The target was a DUF1801 domain-containing protein from a Chloroflexota bacterium.

Target sequence: MAAEEISLAQHLKQIPAKVRPTFQAARATVRAAAPAAREIVCAGGPPRSKTYMWKIVRYAVGGANVAGIGVFPTYATLFFYRGRELDDGSGLLEGGGKEMRFIRLRTPADVERPAVKRLLRKGFQLGRPAKDR

Starting nanobody, numbered sequentially: QVQLQESGGGLVQPGGSLRLSCAASGSIFKDFNMGWYRQDPGKGRELVALIYTSGSTKYAGSVKGRFTISRDNAKNTVYLEMSSLKPEDTAVYYCNAFSQLLPDVKLEFWGQGTQVTVSS

Predicted complex (target, then binder):
Amino acid sequence: MAAEEISLAQHLKQIPAKVRPTFQAARATVRAAAPAAREIVCAGGPPRSKTYMWKIVRYAVGGANVAGIGVFPTYATLFFYRGRELDDGSGLLEGGGKEMRFIRLRTPADVERPAVKRLLRKGFQLGRPAKDR
Amino acid sequence: QVQLQESGGGLVQPGGSLRLSCAASGSIFKDFNMGWYRQDPGKGRELVALIYTSGSTKYAGSVKGRFTISRDNAKNTVYLEMSSLKPEDTAVYYCNAFSQLLPDVKLEFWGQGTQVTVSS
């Protein structure tokens, strides 16, 4: 199954109004932390599977996905592909999967916490390709 | 932080029944699909049953017709009703909550597990 790419404007219209300010704050914060990351806006084409429900934005560096923003009805998630490897004294990272970890963001103020900005910086440093390959 | 807390495991005779419960904290229940997995010592976890946010269910072939998964949104709890239990159902049973955003993007939580022992 391939996610359809759509414009950012189309993505914003599909986000519930309650979550849209939080999404916009999260997007601005990621872009400030990783200005060189490629932003990939994905429309979730509906698979007939009941497990695929949400629109996301992904951020890639050197062809590797590093992080993304997911949207649920009442909150956004900031997720990290290699989140298990992030050093986090803040307690914000959630998830019990093998590698992926995420932060739930309910308001723009949640995005403004210094720990979120630190995790973004560390996540994008972790995700950079090795220079001596 | 989200916690999944299992209960209801125990020792039961072959042919017996048990009801497992998994309570979810942290306000994630409505957005996540729920499932039960089981694990023998030294083996990987195998799927037992899933219940999606839509209410649709899926079962492993080895338990179909004997086990029933259900969810109670008012209590943020998922259940596994197990009947006609066999010695081969002996395992640690784990609750899982997951949301699949893309094929390569899965958000999930695991419980600590509850022991089910079916012995003659």

All structures and effects on binding were computed rather than measured, and are at best plausible estimates.

## Step 1

Changing the binder's aspartate 31 to valine (CDR1) and leucine 107 to threonine (CDR3) was predicted to diminish binding sharply. Asp31 had hydrogen-bonded to target Tyr75, and Leu107 had rested against target Phe72, Met100 and Phe102. The variant could not be placed reliably. Valine's side chain cannot hydrogen-bond and threonine offers less nonpolar surface, so either could have been responsible.

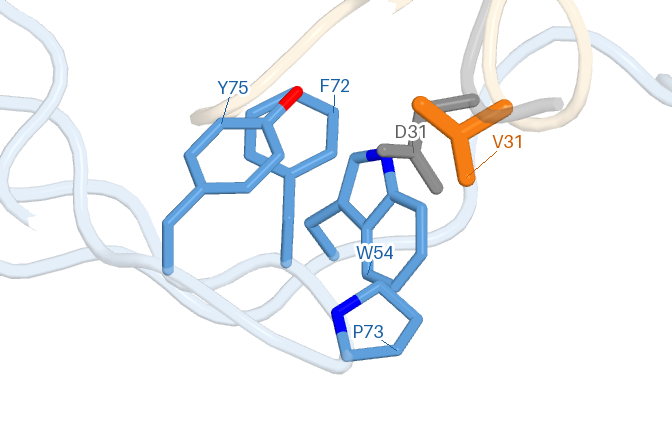
Aspartate 31 (gray) to valine (orange), overlaid on the earlier pose near target Phe72 and Tyr75 (blue). In every panel, a dashed line is a polar contact in that particular model; only those that persist from model to model count as bonds in the text.

## Step 2

Leucine 101 to isoleucine with leucine 107 to asparagine, both in CDR3, greatly diminished predicted binding. Leu101 had contacted target Ile56 and Phe72, and no dependable complex emerged for the variant. A polar amide probably suited the hydrophobic surroundings of position 107 poorly, although altered branching at 101 may have contributed.

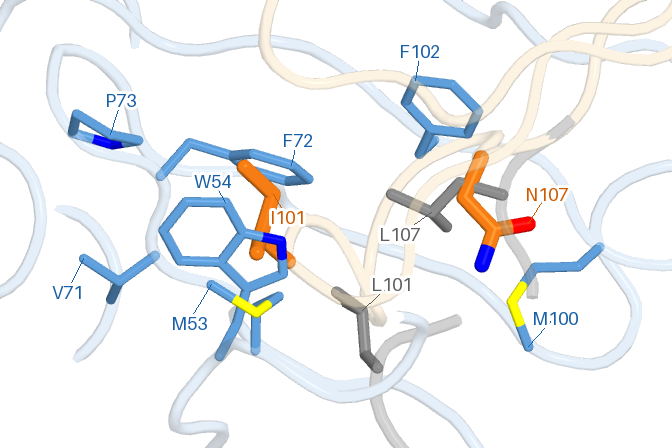
Leucine 101 to isoleucine and leucine 107 to asparagine, superimposed near target Phe72, Met100 and Phe102.

## Step 3

Aspartate 104 to alanine, alone in CDR3, was predicted to diminish binding severely. It removed a salt bridge to target Arg58 and left the binder's placement uncertain, suggesting that this charge pair anchored the loop.

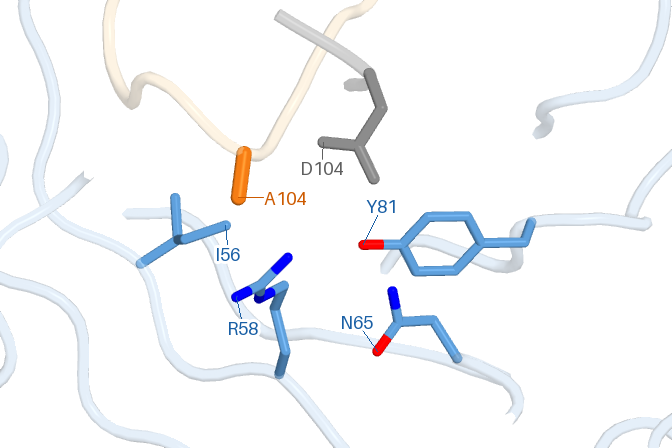
Aspartate 104 to alanine, overlaid beside target Ile56, Arg58 and Tyr81.

## Step 4

Modelled binding diminished steeply with phenylalanine 98 to tyrosine and leucine 107 to tyrosine. Phe98, in CDR3, had made no persistent target contact, and the variant's arrangement was unresolved. Tyrosine may have been too bulky or polar for the space Leu107 occupied, but an indirect effect from position 98 remained possible.

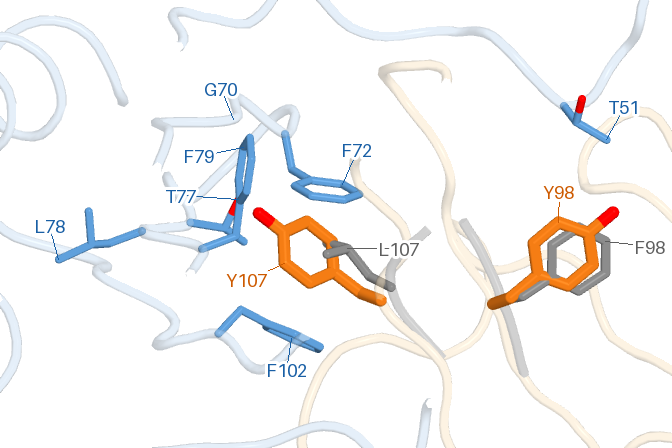
Phenylalanine 98 and leucine 107 to tyrosine, superimposed near target Phe72, Thr77 and Phe102.

## Step 5

Leucine 101 to methionine with leucine 102 to methionine was predicted to boost binding, and this variant replaced the starting design as the current lead. Met101 still met target Ile56 and Phe72, adding Gly70 and a backbone hydrogen bond with Trp54. Met102 kept target Ile56 and exchanged Arg58 for Ala3 and Trp54. Flexible, unbranched side chains may have followed this surface more closely, though their contributions were not separated.

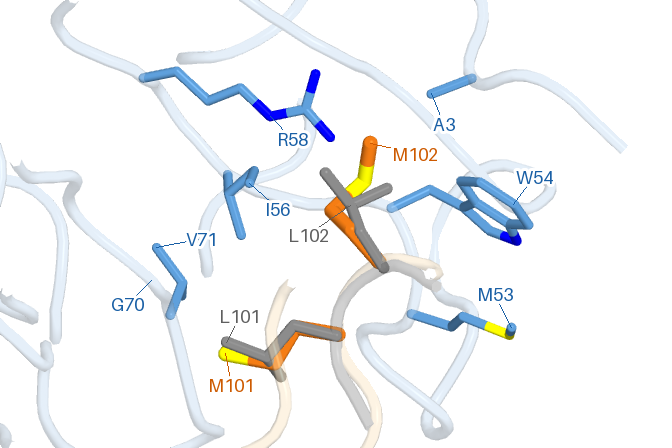
Leucines 101 and 102 to methionine, with target Ala3, Trp54, Ile56 and Gly70.

## Step 6

Methionine 101 to phenylalanine and proline 103 to lysine strongly diminished expected binding. Met101 had fitted against target Ile56, Gly70 and Phe72, whereas Pro103 had only grazed target Met1. No reliable complex was obtained. A rigid ring might have crowded the site, or losing proline might have loosened CDR3.

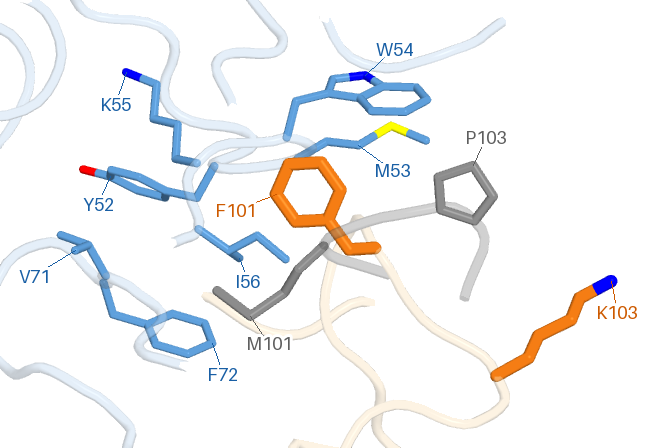
Methionine 101 to phenylalanine and proline 103 to lysine, overlaid near target Trp54, Ile56 and Phe72.

## Step 7

Proline 103 to isoleucine with glutamate 108 to aspartate was predicted to diminish binding greatly. Ile103 made no lasting contact. Asp108 kept the backbone pairing with target Gly96 and formed hydrogen bonds to the Gly96 and Gly97 backbone, replacing glutamate's packing against Gly97. These contacts did not explain the loss.

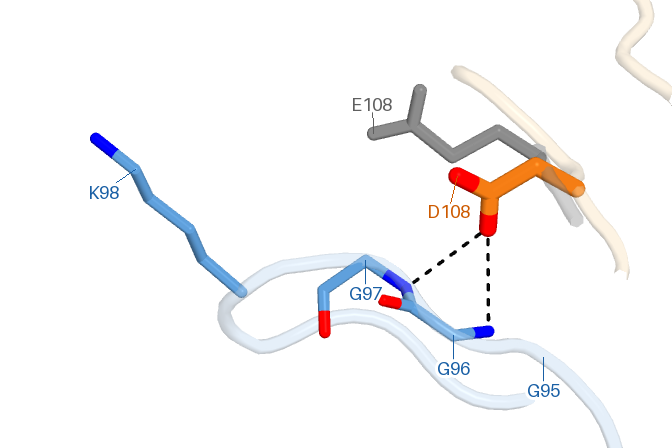
Glutamate 108 to aspartate, beside target Gly95, Gly96, Gly97 and Lys98.

## Step 8

In CDR1, serine 27 to tryptophan boosted predicted binding and was carried forward. Serine had hydrogen-bonded to target Arg104, whereas tryptophan lay against target Tyr75, Phe102 and Arg104. Its broad ring plausibly suited both the aromatic neighbours and arginine's flat cationic group. Binder framework residue Gln3 also gained a hydrogen bond to target Glu94.

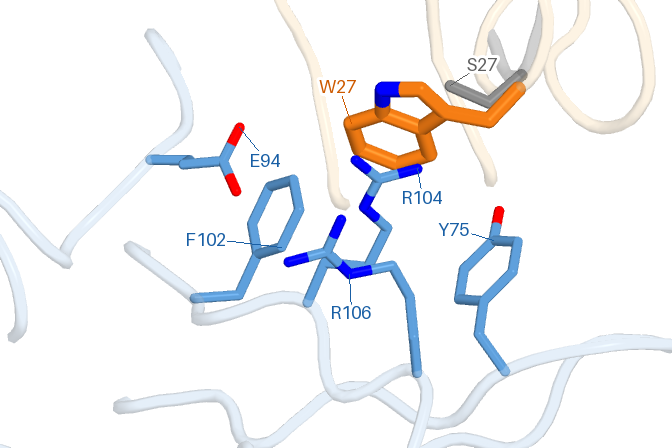
Serine 27 to tryptophan, with target Tyr75, Phe102 and Arg104.

## Step 9

Tryptophan 27 to phenylalanine with serine 99 to arginine sharply diminished computed binding relative to the current lead. Ser99, in CDR3, had sat against target Phe72, where arginine may not have fitted. Phenylalanine also offered a smaller ring to the patch Trp27 had covered. Without a trustworthy complex, both explanations remained tentative.

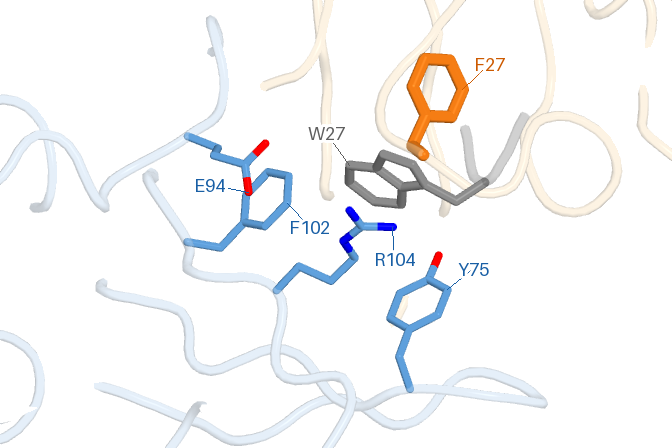
Tryptophan 27 to phenylalanine, superimposed near target Tyr75, Phe102 and Arg104.

## Step 10

Aspartate 31 to methionine and serine 99 to isoleucine were together expected to diminish binding severely. Both original residues had contacted target Phe72, and the variant's position was uncertain. Losing aspartate's hydrogen bond to target Tyr75, adding branched bulk at 99, or both could account for this.

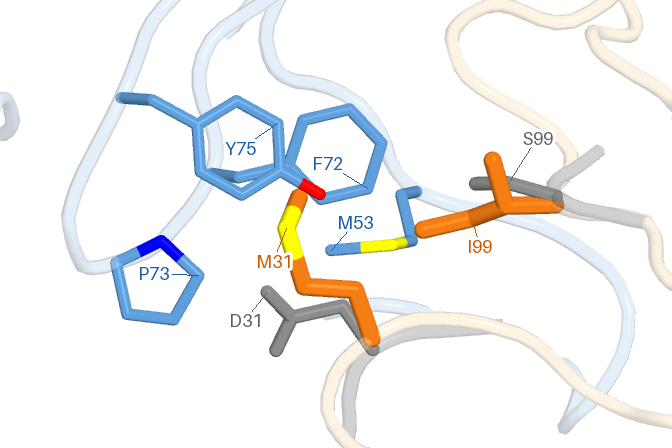
Aspartate 31 to methionine and serine 99 to isoleucine, overlaid near target Phe72 and Tyr75.

## Step 11

With serine 99 to arginine and aspartate 104 to glycine, predicted binding was greatly diminished. The new contacts could not be established. Given step 3, removing the salt bridge to target Arg58 was probably sufficient, so little could be inferred about arginine beside target Phe72.

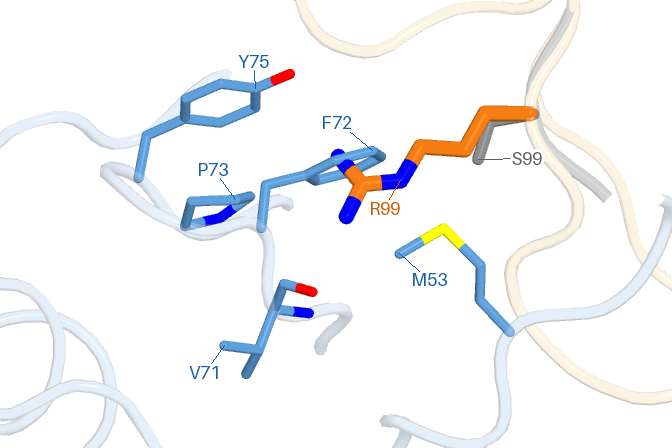
Serine 99 to arginine, superimposed near target Met53, Phe72 and Pro73.

## Step 12

Methionine 102 to arginine with phenylalanine 109 to methionine was predicted to diminish binding heavily. Met102 had contacted target Cys42, Trp54 and Ile56, and Phe109 had covered target Glu94, Gly95 and Phe102. Neither replacement held a stable contact. The binder shifted, separating its Gln3, Met101 and Asp104 from target Glu94, Phe72 and Arg58, respectively. One or both hydrophobic residues apparently helped to position CDR3.

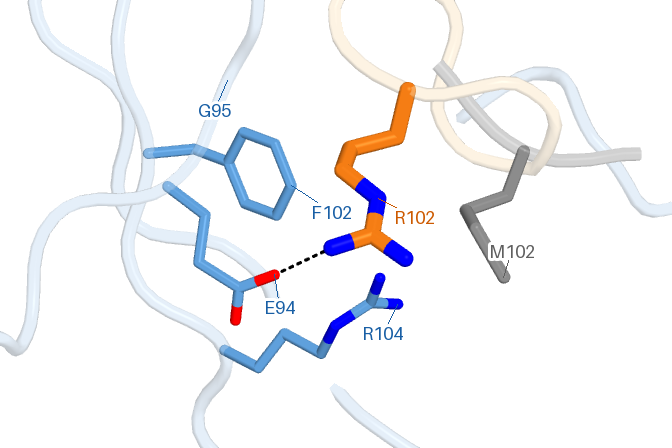
Methionine 102 to arginine, with the earlier binder overlaid on the new pose and target Glu94, Phe102 and Arg104 drawn.

## Step 13

Tyrosine 52 to arginine, in CDR2, and proline 103 to arginine strongly diminished modelled binding. In the current lead, Pro103 had leaned on target Trp54, while Tyr52 had no consistent partner. Neither arginine engaged the target steadily, and binder Glu108 and Trp110 lost their packing against target Gly97 and Gly96, respectively. Proline may have maintained the loop's shape, although it was not replaced alone.

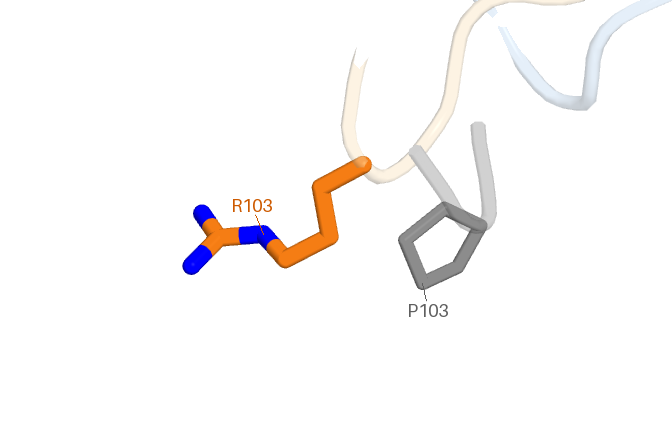
Proline 103 to arginine, with the earlier binder overlaid on the new pose.

## Step 14

Phenylalanine 32 to arginine (CDR1) with lysine 106 to tyrosine (CDR3) was predicted to diminish binding steeply. Phe32 had rested on target Phe72, whereas Lys106 had merely brushed target Met100. The variant lacked a dependable placement, and losing the aromatic pairing seemed the likelier cause.

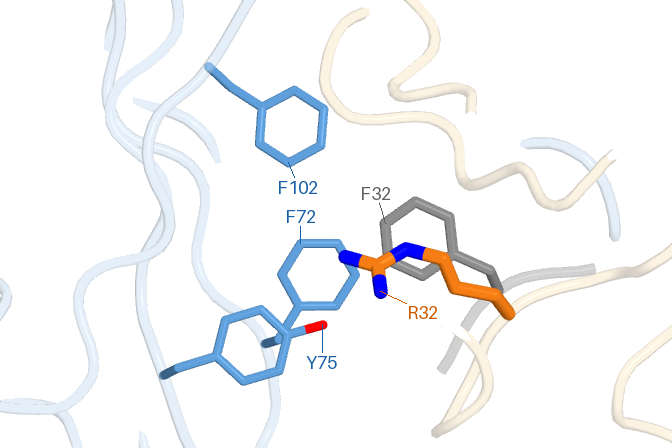
Phenylalanine 32 to arginine, superimposed near target Phe72, Tyr75 and Phe102.

## Step 15

Serine 99 to alanine and lysine 106 to arginine boosted computed binding, and both entered the current lead. Ala99 still touched target Phe72, and Arg106 stayed at the margin of target Met100. Binder Met102 gained contact with target Ala43, while binder Gln3 lost its bond to target Glu94. A small nonpolar group may have suited the Phe72 ring better than a hydroxyl, but the contacts singled out neither substitution.

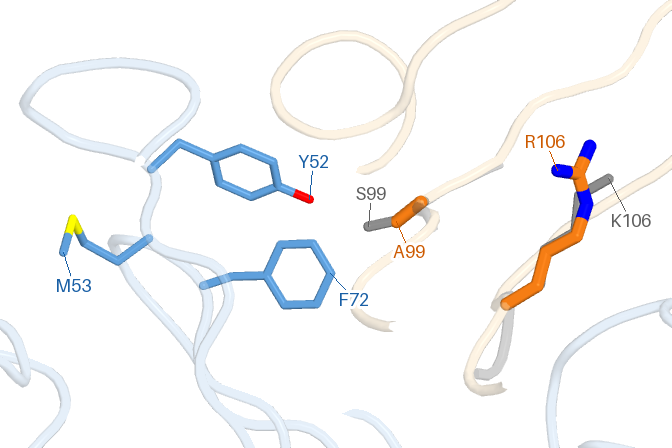
Serine 99 to alanine and lysine 106 to arginine, with target Tyr52, Met53 and Phe72.

## Step 16

Methionine 101 to asparagine with leucine 107 to lysine was expected to diminish binding severely. Both original residues had contacted target Phe72, with Leu107 also reaching target Thr77, Met100 and Phe102. No credible arrangement emerged, consistent with the cost of burying polar or charged groups against a mostly hydrophobic surface.

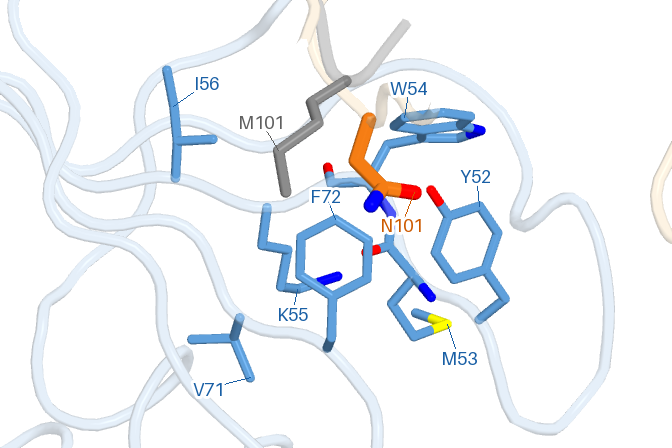
Methionine 101 to asparagine, overlaid near target Trp54, Ile56 and Phe72.

## Step 17

Aspartate 31 to proline and aspartate 104 to asparagine sharply diminished predicted binding. The aspartates had bonded to target Tyr75 and Arg58, respectively, and the variant's contacts were unresolved. Asparagine retains aspartate's size without its charge, which may have mattered at 104. Proline, however, also removed a hydrogen-bonding side chain and could have distorted CDR1.

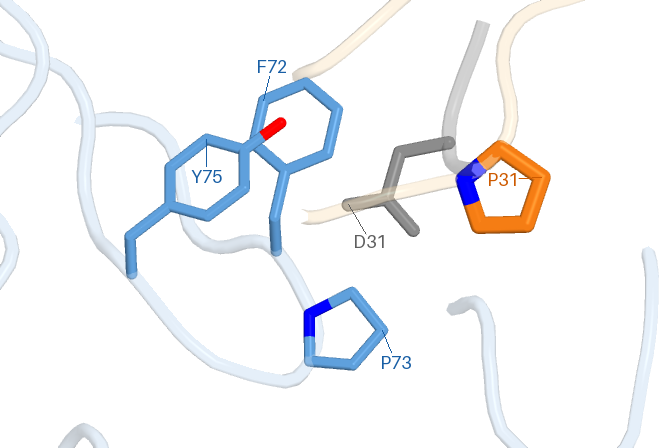
Aspartate 31 to proline, superimposed near target Phe72, Pro73 and Tyr75.

## Step 18

Valine 105 to leucine, in CDR3, was predicted to diminish binding greatly. Both side chains contacted target Phe79, Tyr81 and Met100. However, binder Met101 lost target Gly70, and binder Met102 lost target Ala43 and Gly44. Accommodating the larger residue may have displaced the neighbouring stretch of loop.

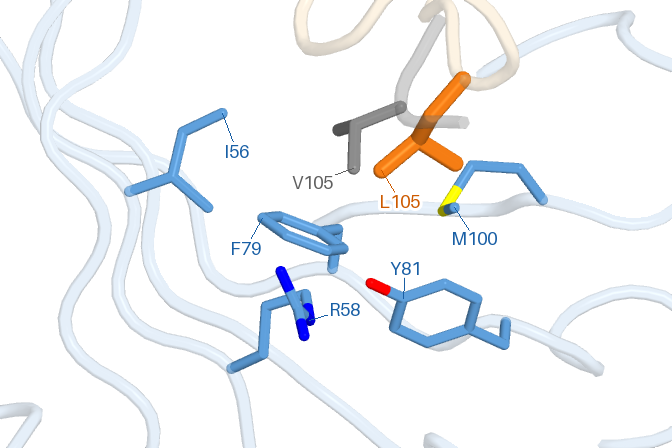
Valine 105 to leucine, with target Phe79, Tyr81 and Met100.

## Final design and target preferences

The best design came from step 15 and was predicted to bind far better than the starting nanobody. It carried serine 27 to tryptophan, serine 99 to alanine, leucines 101 and 102 to methionine, and lysine 106 to arginine.

Final sequence: QVQLQESGGGLVQPGGSLRLSCAASGWIFKDFNMGWYRQDPGKGRELVALIYTSGSTKYAGSVKGRFTISRDNAKNTVYLEMSSLKPEDTAVYYCNAFAQMMPDVRLEFWGQGTQVTVSS

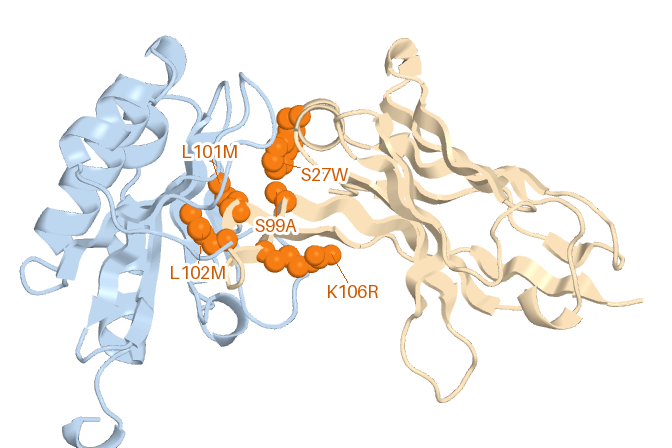
The final complex, with the target pale blue, the binder pale orange and side chains differing from the start as orange spheres.

The predictions favored close, largely nonpolar packing around target Phe72, supplied by the binder's aromatic Phe32, small Ala99, flexible Met101 and aliphatic Leu107. They also favored a broad aromatic ring at binder position 27 against target Tyr75, Phe102 and Arg104. Further packing came from binder Met102 near target Ile56, compact Val105 against target Phe79 and Tyr81, and Phe109 against target Phe102.

The preferred polar contacts were the salt bridge from binder Asp104 to target Arg58, the hydrogen bond from Asp31 to target Tyr75, and the backbone pairing of Glu108 with target Gly96.

Single substitutions argued most directly against removing the acid at binder position 104 or enlarging position 105. Less certainly, because the changes came in pairs, the predictions disfavored bulk at 99, replacement of Asp31 or Pro103, and polar or charged residues at 32, 101, 102 and 107.